Tuning a minibinder against an archaeal YbhB/YbcL protein

The target is an archaeal YbhB/YbcL family Raf kinase inhibitor-like protein.

Target sequence: MVVRISSPQFEQGGHMPNKYGKLLENKSPPLKFQDVPPSSKSLVLAVDDPDSKKVSGKIWDHWIVWNIDPTVSKFPEDSVVDGQEGINDFKERGWGGPNPPDEAHEYRFILYAVDVELDIPKDSKKKDVYTAIEGHVIEKSELRAYFSPVS

Starting minibinder: QEEEDEELREQKRQVYREYERRQLRKLLRLYREYKNAEGDPEKAAEKKARFVAFLKFIRKAFKAILKYLNFDDDEIDDLLDDADADIGALFY

The two are predicted to dock like this:
Amino acid sequence: MVVRISSPQFEQGGHMPNKYGKLLENKSPPLKFQDVPPSSKSLVLAVDDPDSKKVSGKIWDHWIVWNIDPTVSKFPEDSVVDGQEGINDFKERGWGGPNPPDEAHEYRFILYAVDVELDIPKDSKKKDVYTAIEGHVIEKSELRAYFSPVS
Amino acid sequence: QEEEDEELREQKRQVYREYERRQLRKLLRLYREYKNAEGDPEKAAEKKARFVAFLKFIRKAFKAILKYLNFDDDEIDDLLDDADADIGALFY
């Protein structure tokens, strides 16, 4: 059984609605989590933009959440989510929406089912979370979606 | 002597931050020129290319100037992270 992540607002490989954009409404998108392994102690969600490397020089981190209760099946749109939200690359806690400057970028929504709960500072970043879950990932899944420059 | 060295580092830090501020203002100006030209596809493409080229350039320029001013690697990383966040507040 493989853990799954999806959204009711866009399909795998589809396009995110504009309301999730940084300079628009900047709402966190709704997500669904399914088929979580029973051995899971927590979930981790990471959202990033690898296409940003060509303009910023690095993968841009938009959202990092850890210690999500493994029984949680969804994040509602624009909600206070279960788990601990960390610091994104905008230096803000929680969701920071896309605003790609050059062309449509493909964003990754990566769900990890892990066999530990993390005891790390609340201001941790994706890098810190990834170090903490190394060797503890039971399963992972990705949801990918595009966001286009605002005109 | 130690106090004087720290004062010099703070003066260098202020020089860098003023440079960064000027470059971010130019970046915004180039972006606005691109957006204002969107009604003319040929001009918009030219303005977009200038904006994107400058966006790719300024992070390298920030790093080069910080190295020239002889900041240590940890402080260069911190100042570049601040610049990335300033740019990212508008883009990415």

All structures and outcomes here are predictions from a structural model, and none has been measured.

The first trial is Leu55Met + Leu90His + Tyr92Leu, and the modelled interface improves. At the binder's C-terminus, Leu92 keeps the tyrosine's packing against target Ser56 and Trp60 and its backbone pairing with Asn99. It gives up Val55 and Pro101, while its backbone gains a hydrogen bond to His62. Binder Met55, in helix 2, still rests on target Val55 but leaves Pro101, and binder His90 preserves a backbone bond to Asn99. A smaller terminal side chain may let the tail settle better, though the credit is shared. This becomes the working design.

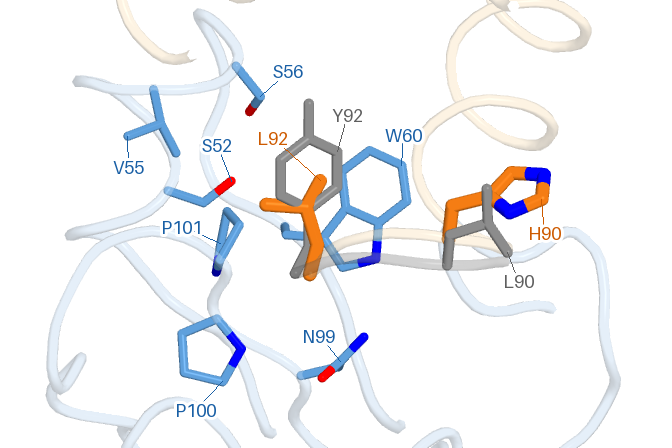
Tyr92Leu and Leu90His near target Trp60, Asn99 and Pro101, with old side chains gray, new ones orange and target residues blue. Throughout, dashed lines are the polar contacts of just the one model drawn; a bond that most other predictions lack is treated as absent in the text.

Arg22Gln + Lys56Arg + Asp77Glu ranks better and is carried forward. Binder position 22, in helix 1, has no lasting contact either way, and Arg56 lies against target Lys54 and Val55 as the lysine did. The visible gain is in helix 3, where Glu77 forms a salt bridge with target Lys127. Its extra methylene plausibly supplies the reach that aspartate lacked.

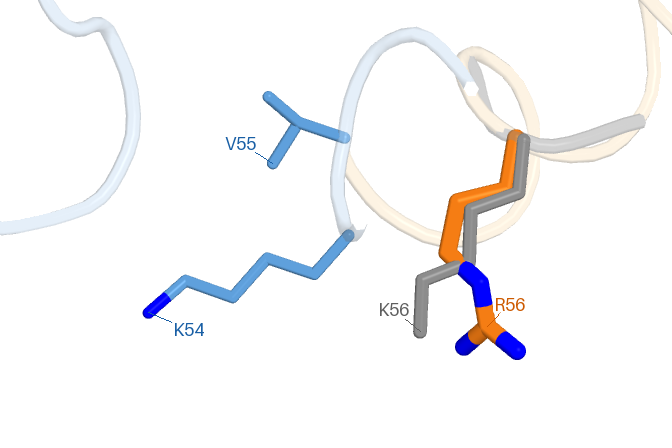
Lys56Arg beside target Lys54 and Val55.

With Arg56Pro + Arg59Val + Asp82Val, the modelled interface deteriorates sharply, and the binder has no reliable placement. Proline replaces a side chain that lay against target Lys54 and Val55, and it probably disrupts helix 2 because it has no backbone NH to donate. Val82 cannot keep the aspartate's salt bridge to target Lys91. Any relief from removing binder Arg59, a positive charge near target Lys58, is not enough.

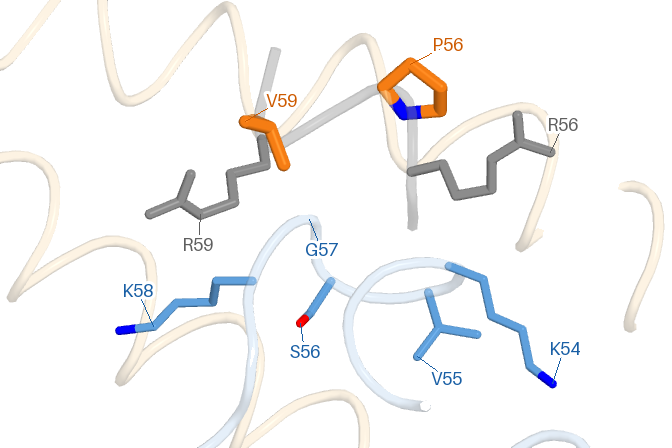
Arg56Pro and Arg59Val, overlaid on the earlier pose, near target Lys54, Val55 and Lys58.

Arg56Pro + Arg59Glu + Ala85Lys also ranks far worse, with no dependable pose. Glutamate should complement target Lys58, but it arrives with the same proline. In helix 3, the small binder Ala85, which sat against target Lys91, becomes long and positively charged. Crowding, repulsion or a distorted helix could each be responsible, and the working design stands.

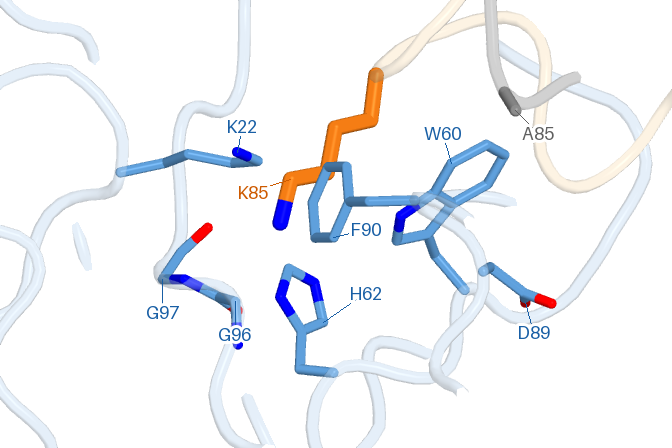
Ala85Lys, overlaid on the earlier pose, near target Trp60, Asp89 and Phe90.

Lys35Ile + Arg56Lys + Arg59Leu ranks far worse, leaving the model unsure where the binder sits. Isoleucine cannot make the hydrogen bond from binder Lys35, in helix 1, to the backbone of target Val150. Lysine at 56 was tolerated in the starting design, so suspicion leans toward the other mutations. Despite its charge, binder Arg59 may be more useful than it looks.

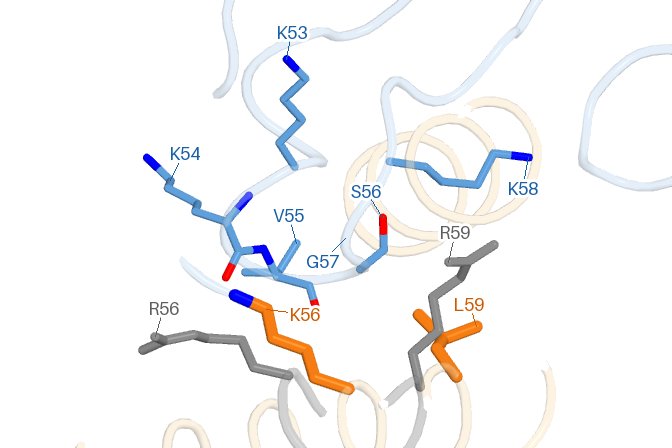
Arg56Lys and Arg59Leu, overlaid on the earlier pose, along the target stretch from Lys53 to Lys58.

Leu80Gln on its own ranks better and joins the working design. Neither side chain at this helix 3 position keeps in touch with the target, so contacts do not explain the gain. A polar residue may simply suit that part of the binder.

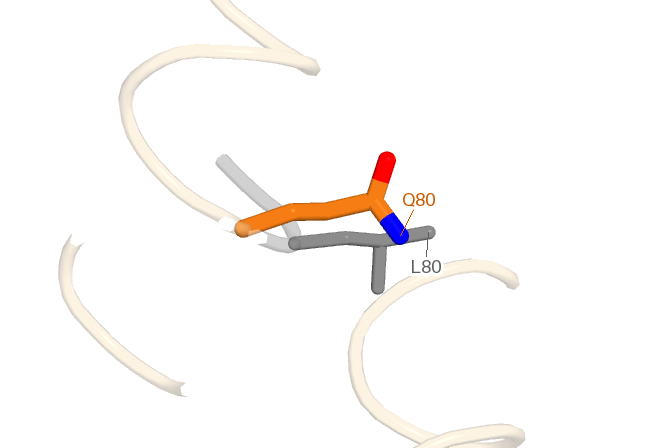
Leu80Gln, with no target residue close enough to draw.

The modelled interface deteriorates greatly under Lys48Arg + Met55Trp + Leu92Gln. Binder Arg48, in helix 2, still touches target Asp102 but loses the lysine's hydrogen bond to its backbone. Trp55 covers the same target residues as methionine, Val55 and Ser56, with much more bulk. Gln92 keeps Trp60 and Asn99, adds a hydrogen bond to Ser52 and packs on Phe90, but loses Pro101 and the backbone bond to His62. In helix 1, binder Tyr31 leaves target Pro101 while Tyr34 bonds to its backbone. The new polar contacts apparently do not repay these losses, and the mutations are dropped.

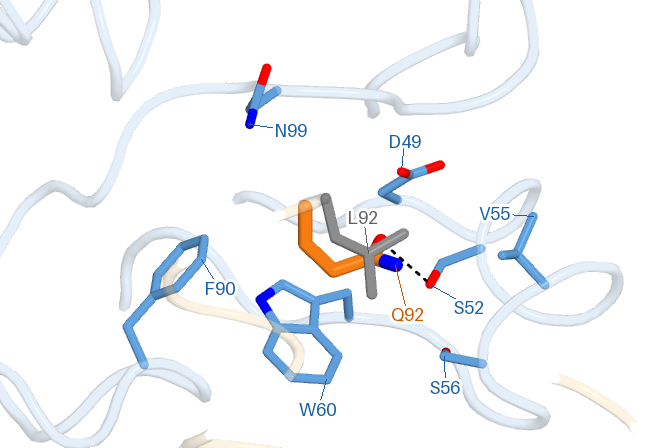
Leu92Gln among target Ser52, Trp60, Phe90 and Asn99.

Leu92Pro alone ranks far worse, and no convincing pose remains. The binder's leucine packed against target Trp60 and Pro101 while its backbone bonded to His62 and Asn99. Proline shortens the side chain, restricts the backbone and removes the amide hydrogen, probably spoiling that arrangement. Since nothing else changes, this is direct evidence that the terminal residue matters.

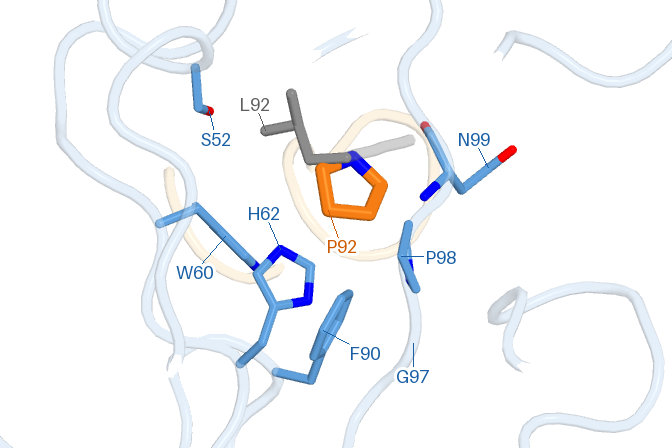
Leu92Pro near target Trp60, His62 and Asn99.

Val52Leu + Met55Leu + Leu92Tyr ranks worse, so the working design is unchanged. In helix 2, binder residue 52 switches from target Val55 to Asp102, and Leu55 holds Val55 but no longer reaches Ser56. Tyr92 keeps its backbone bonds, adds one to target Tyr107 and spreads onto Val55 and Ser56. Both it and binder Tyr31 lose contact with Pro101, however. A busier terminal residue does not guarantee a better design.

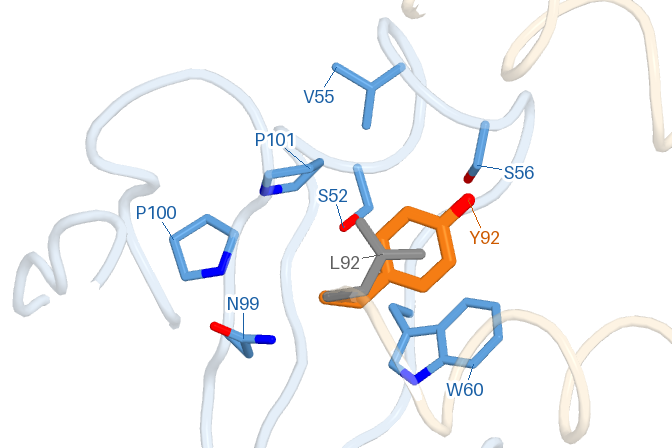
Leu92Tyr near target Val55, Ser56, Trp60 and Asn99.

Leu24Val leaves the ranking essentially level and is not kept. This helix 1 position makes no sustained target contact with either side chain. Elsewhere, binder Arg56 gains a hydrogen bond to the backbone of target Lys53, and binder Ala85 slips off Lys91, with no evident net effect.

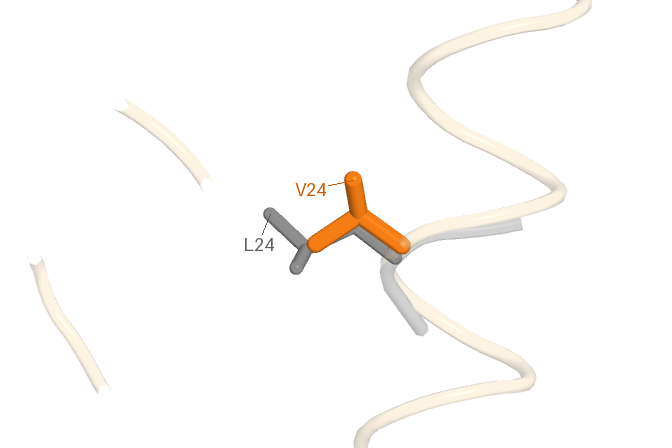
Leu24Val, with no target residue in drawing range.

After Phe51Met + Arg56Lys + Asp81Gln, the modelled interface deteriorates so much that the pose is uncertain. Binder Phe51, in helix 2, rested on target Pro101, and aromatic rings generally pack well on proline. Arg56 lay against target Lys54 and bonded to its backbone, while Asp81 in helix 3 formed a salt bridge with Lys125 that neutral glutamine cannot make. Any of these may matter, and the set is discarded.

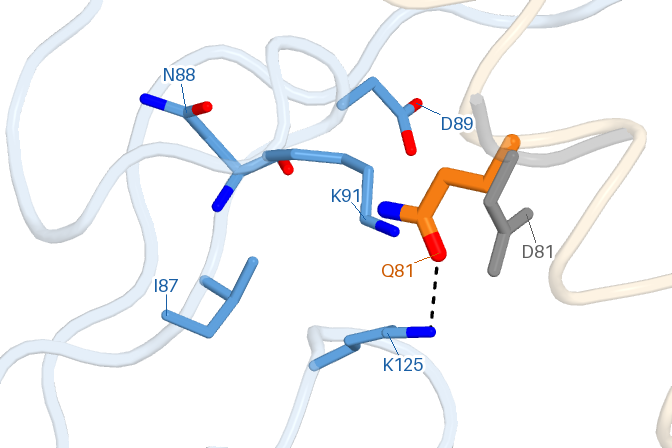
Asp81Gln, with target Asp89, Lys91 and Lys125 nearby.

Tyr68Lys ranks about the same, and the tyrosine stays. Neither residue at this helix 2 position engages the target steadily, which fits the indifference to such a large chemical change.

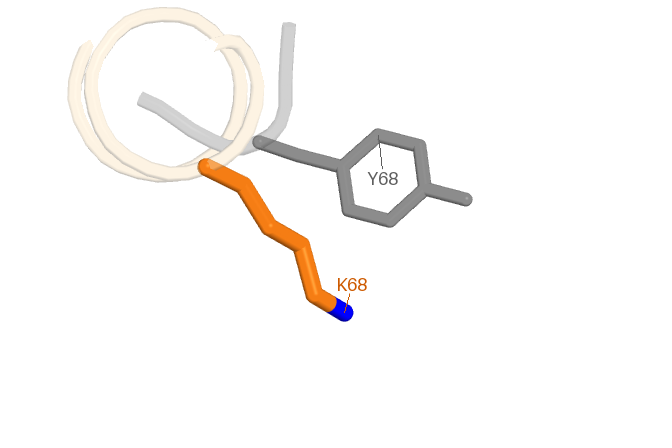
Tyr68Lys, with no target residue near enough to show.

With Tyr34Trp + Val52Leu + Lys60Ala the modelled interface improves, giving a new working design. Binder Tyr34 only grazed target Pro101 and Asp102, whereas the larger tryptophan packs against both. Leu52 again moves from Val55 to Asp102, and binder position 60 makes no steady contact before or after. Binder Tyr31 leaves Pro101, and Lys48 loses its packing and hydrogen bond at Asp102. Meanwhile, binder Arg56 pairs its backbone with target Val55, and Glu77 gains a salt bridge to Lys125. Tryptophan is a plausible contributor, especially as Leu52 also appeared in a worse variant, but no trial isolates it.

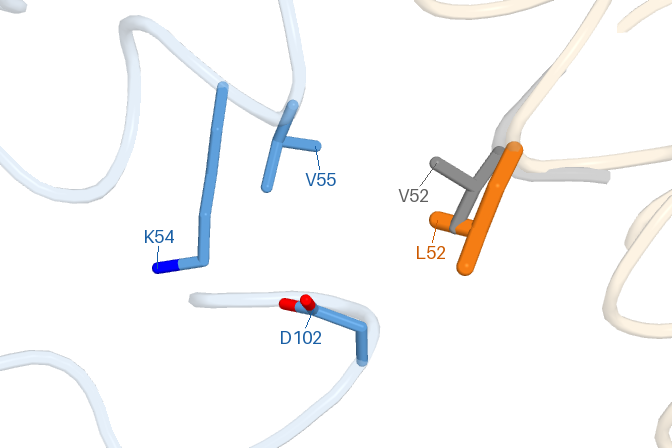
Val52Leu near target Lys54, Val55 and Asp102.

Met55Leu + Glu77Asp + Leu92Tyr ranks worse and is set aside. The shorter binder Asp77 loses the salt bridges to target Lys125 and Lys127, supporting the idea that reach matters here. Leu55 again lets go of target Ser56, and Tyr92 again adds Val55, Ser56 and a backbone bond to Tyr107. Binder Arg56 gains a bond to the backbone of target Lys54, while Ala85 leaves Phe90. Restoring Leu55 and Tyr92 together has now accompanied a decline in two different settings.

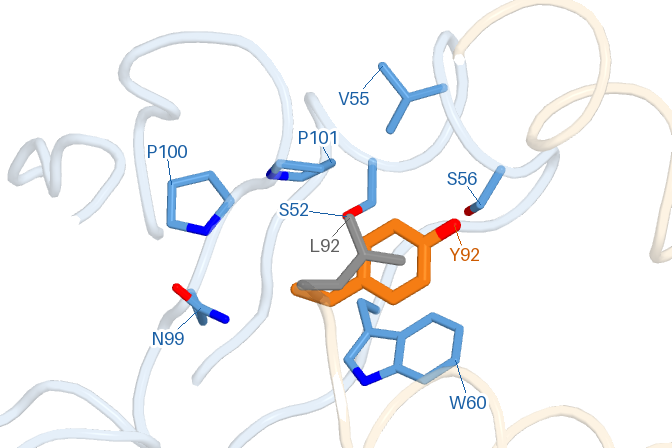
Leu92Tyr beside target Ser52, Val55, Ser56 and Trp60.

Lys48Arg + Met55Val + Gly88Gln ranks far worse, with no settled binding pose, and is not adopted. Binder Lys48 was only brushing target Asp102. Valine is probably too short to cover target Val55 and Ser56 as methionine did, and it is less comfortable in a helix. Binder Gly88, in helix 3, sat just within reach of target Lys22, Trp60 and Phe90, so glutamine may not have room.

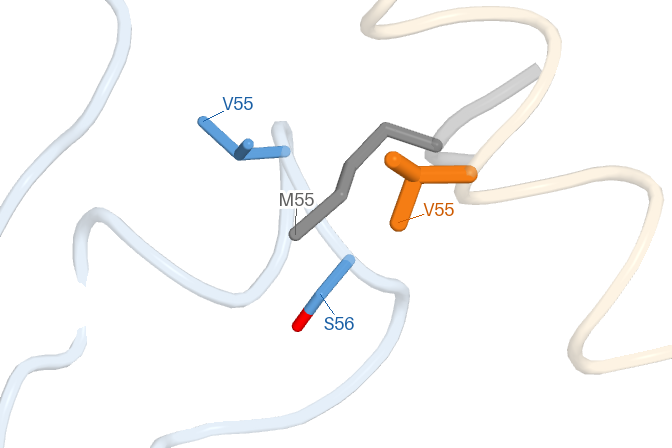
Met55Val, overlaid on the earlier pose, beside target Val55 and Ser56.

The best design overall is the one produced by Tyr34Trp + Val52Leu + Lys60Ala, which also carries Arg22Gln, Leu55Met, Lys56Arg, Asp77Glu, Leu80Gln, Leu90His and Tyr92Leu. It ranks far better than the start, and its interface is predicted with confidence.

Final minibinder: QEEEDEELREQKRQVYREYERQQLRKLLRLYREWKNAEGDPEKAAEKKARFLAFMRFIRAAFKAILKYLNFDDDEIEDLQDDADADIGAHFL

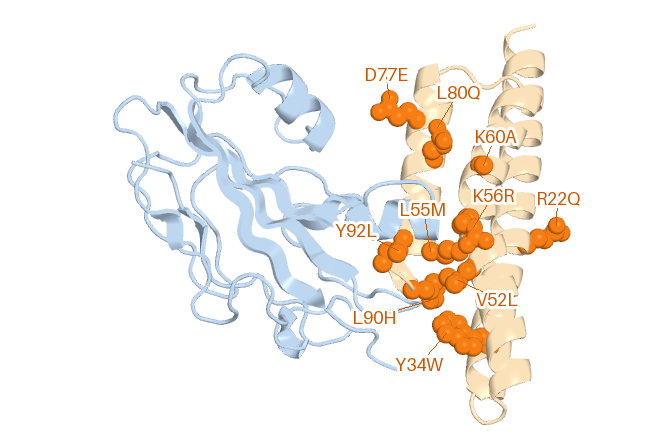
The final complex, with the target pale blue, the binder pale orange and side chains that differ from the start as orange spheres.

The predictions favor a binder whose tail lays its backbone against target Asn99 and His62, with leucine at position 92 packing on Trp60. Around target Pro101 and Asp102, they favor aromatic binder residues at 34, 51 and 91, accompanied by Leu52. Flexible Met55 suits target Val55 and Ser56, with binder Arg56 and Arg59 alongside. The target's lysines call for acids on helix 3: Glu77 for Lys125 and Lys127, Asp81 for Lys125, Asp82 for Lys91 and Asp84 for Lys58.

The clearest thing to avoid is proline at binder position 92. Judging from combined mutations, the predictions also disfavor proline at 56, tyrosine or glutamine at 92, replacing Met55 or Arg59, shortening Glu77, neutralizing Asp81 or Asp82, and enlarging Ala85 or Gly88.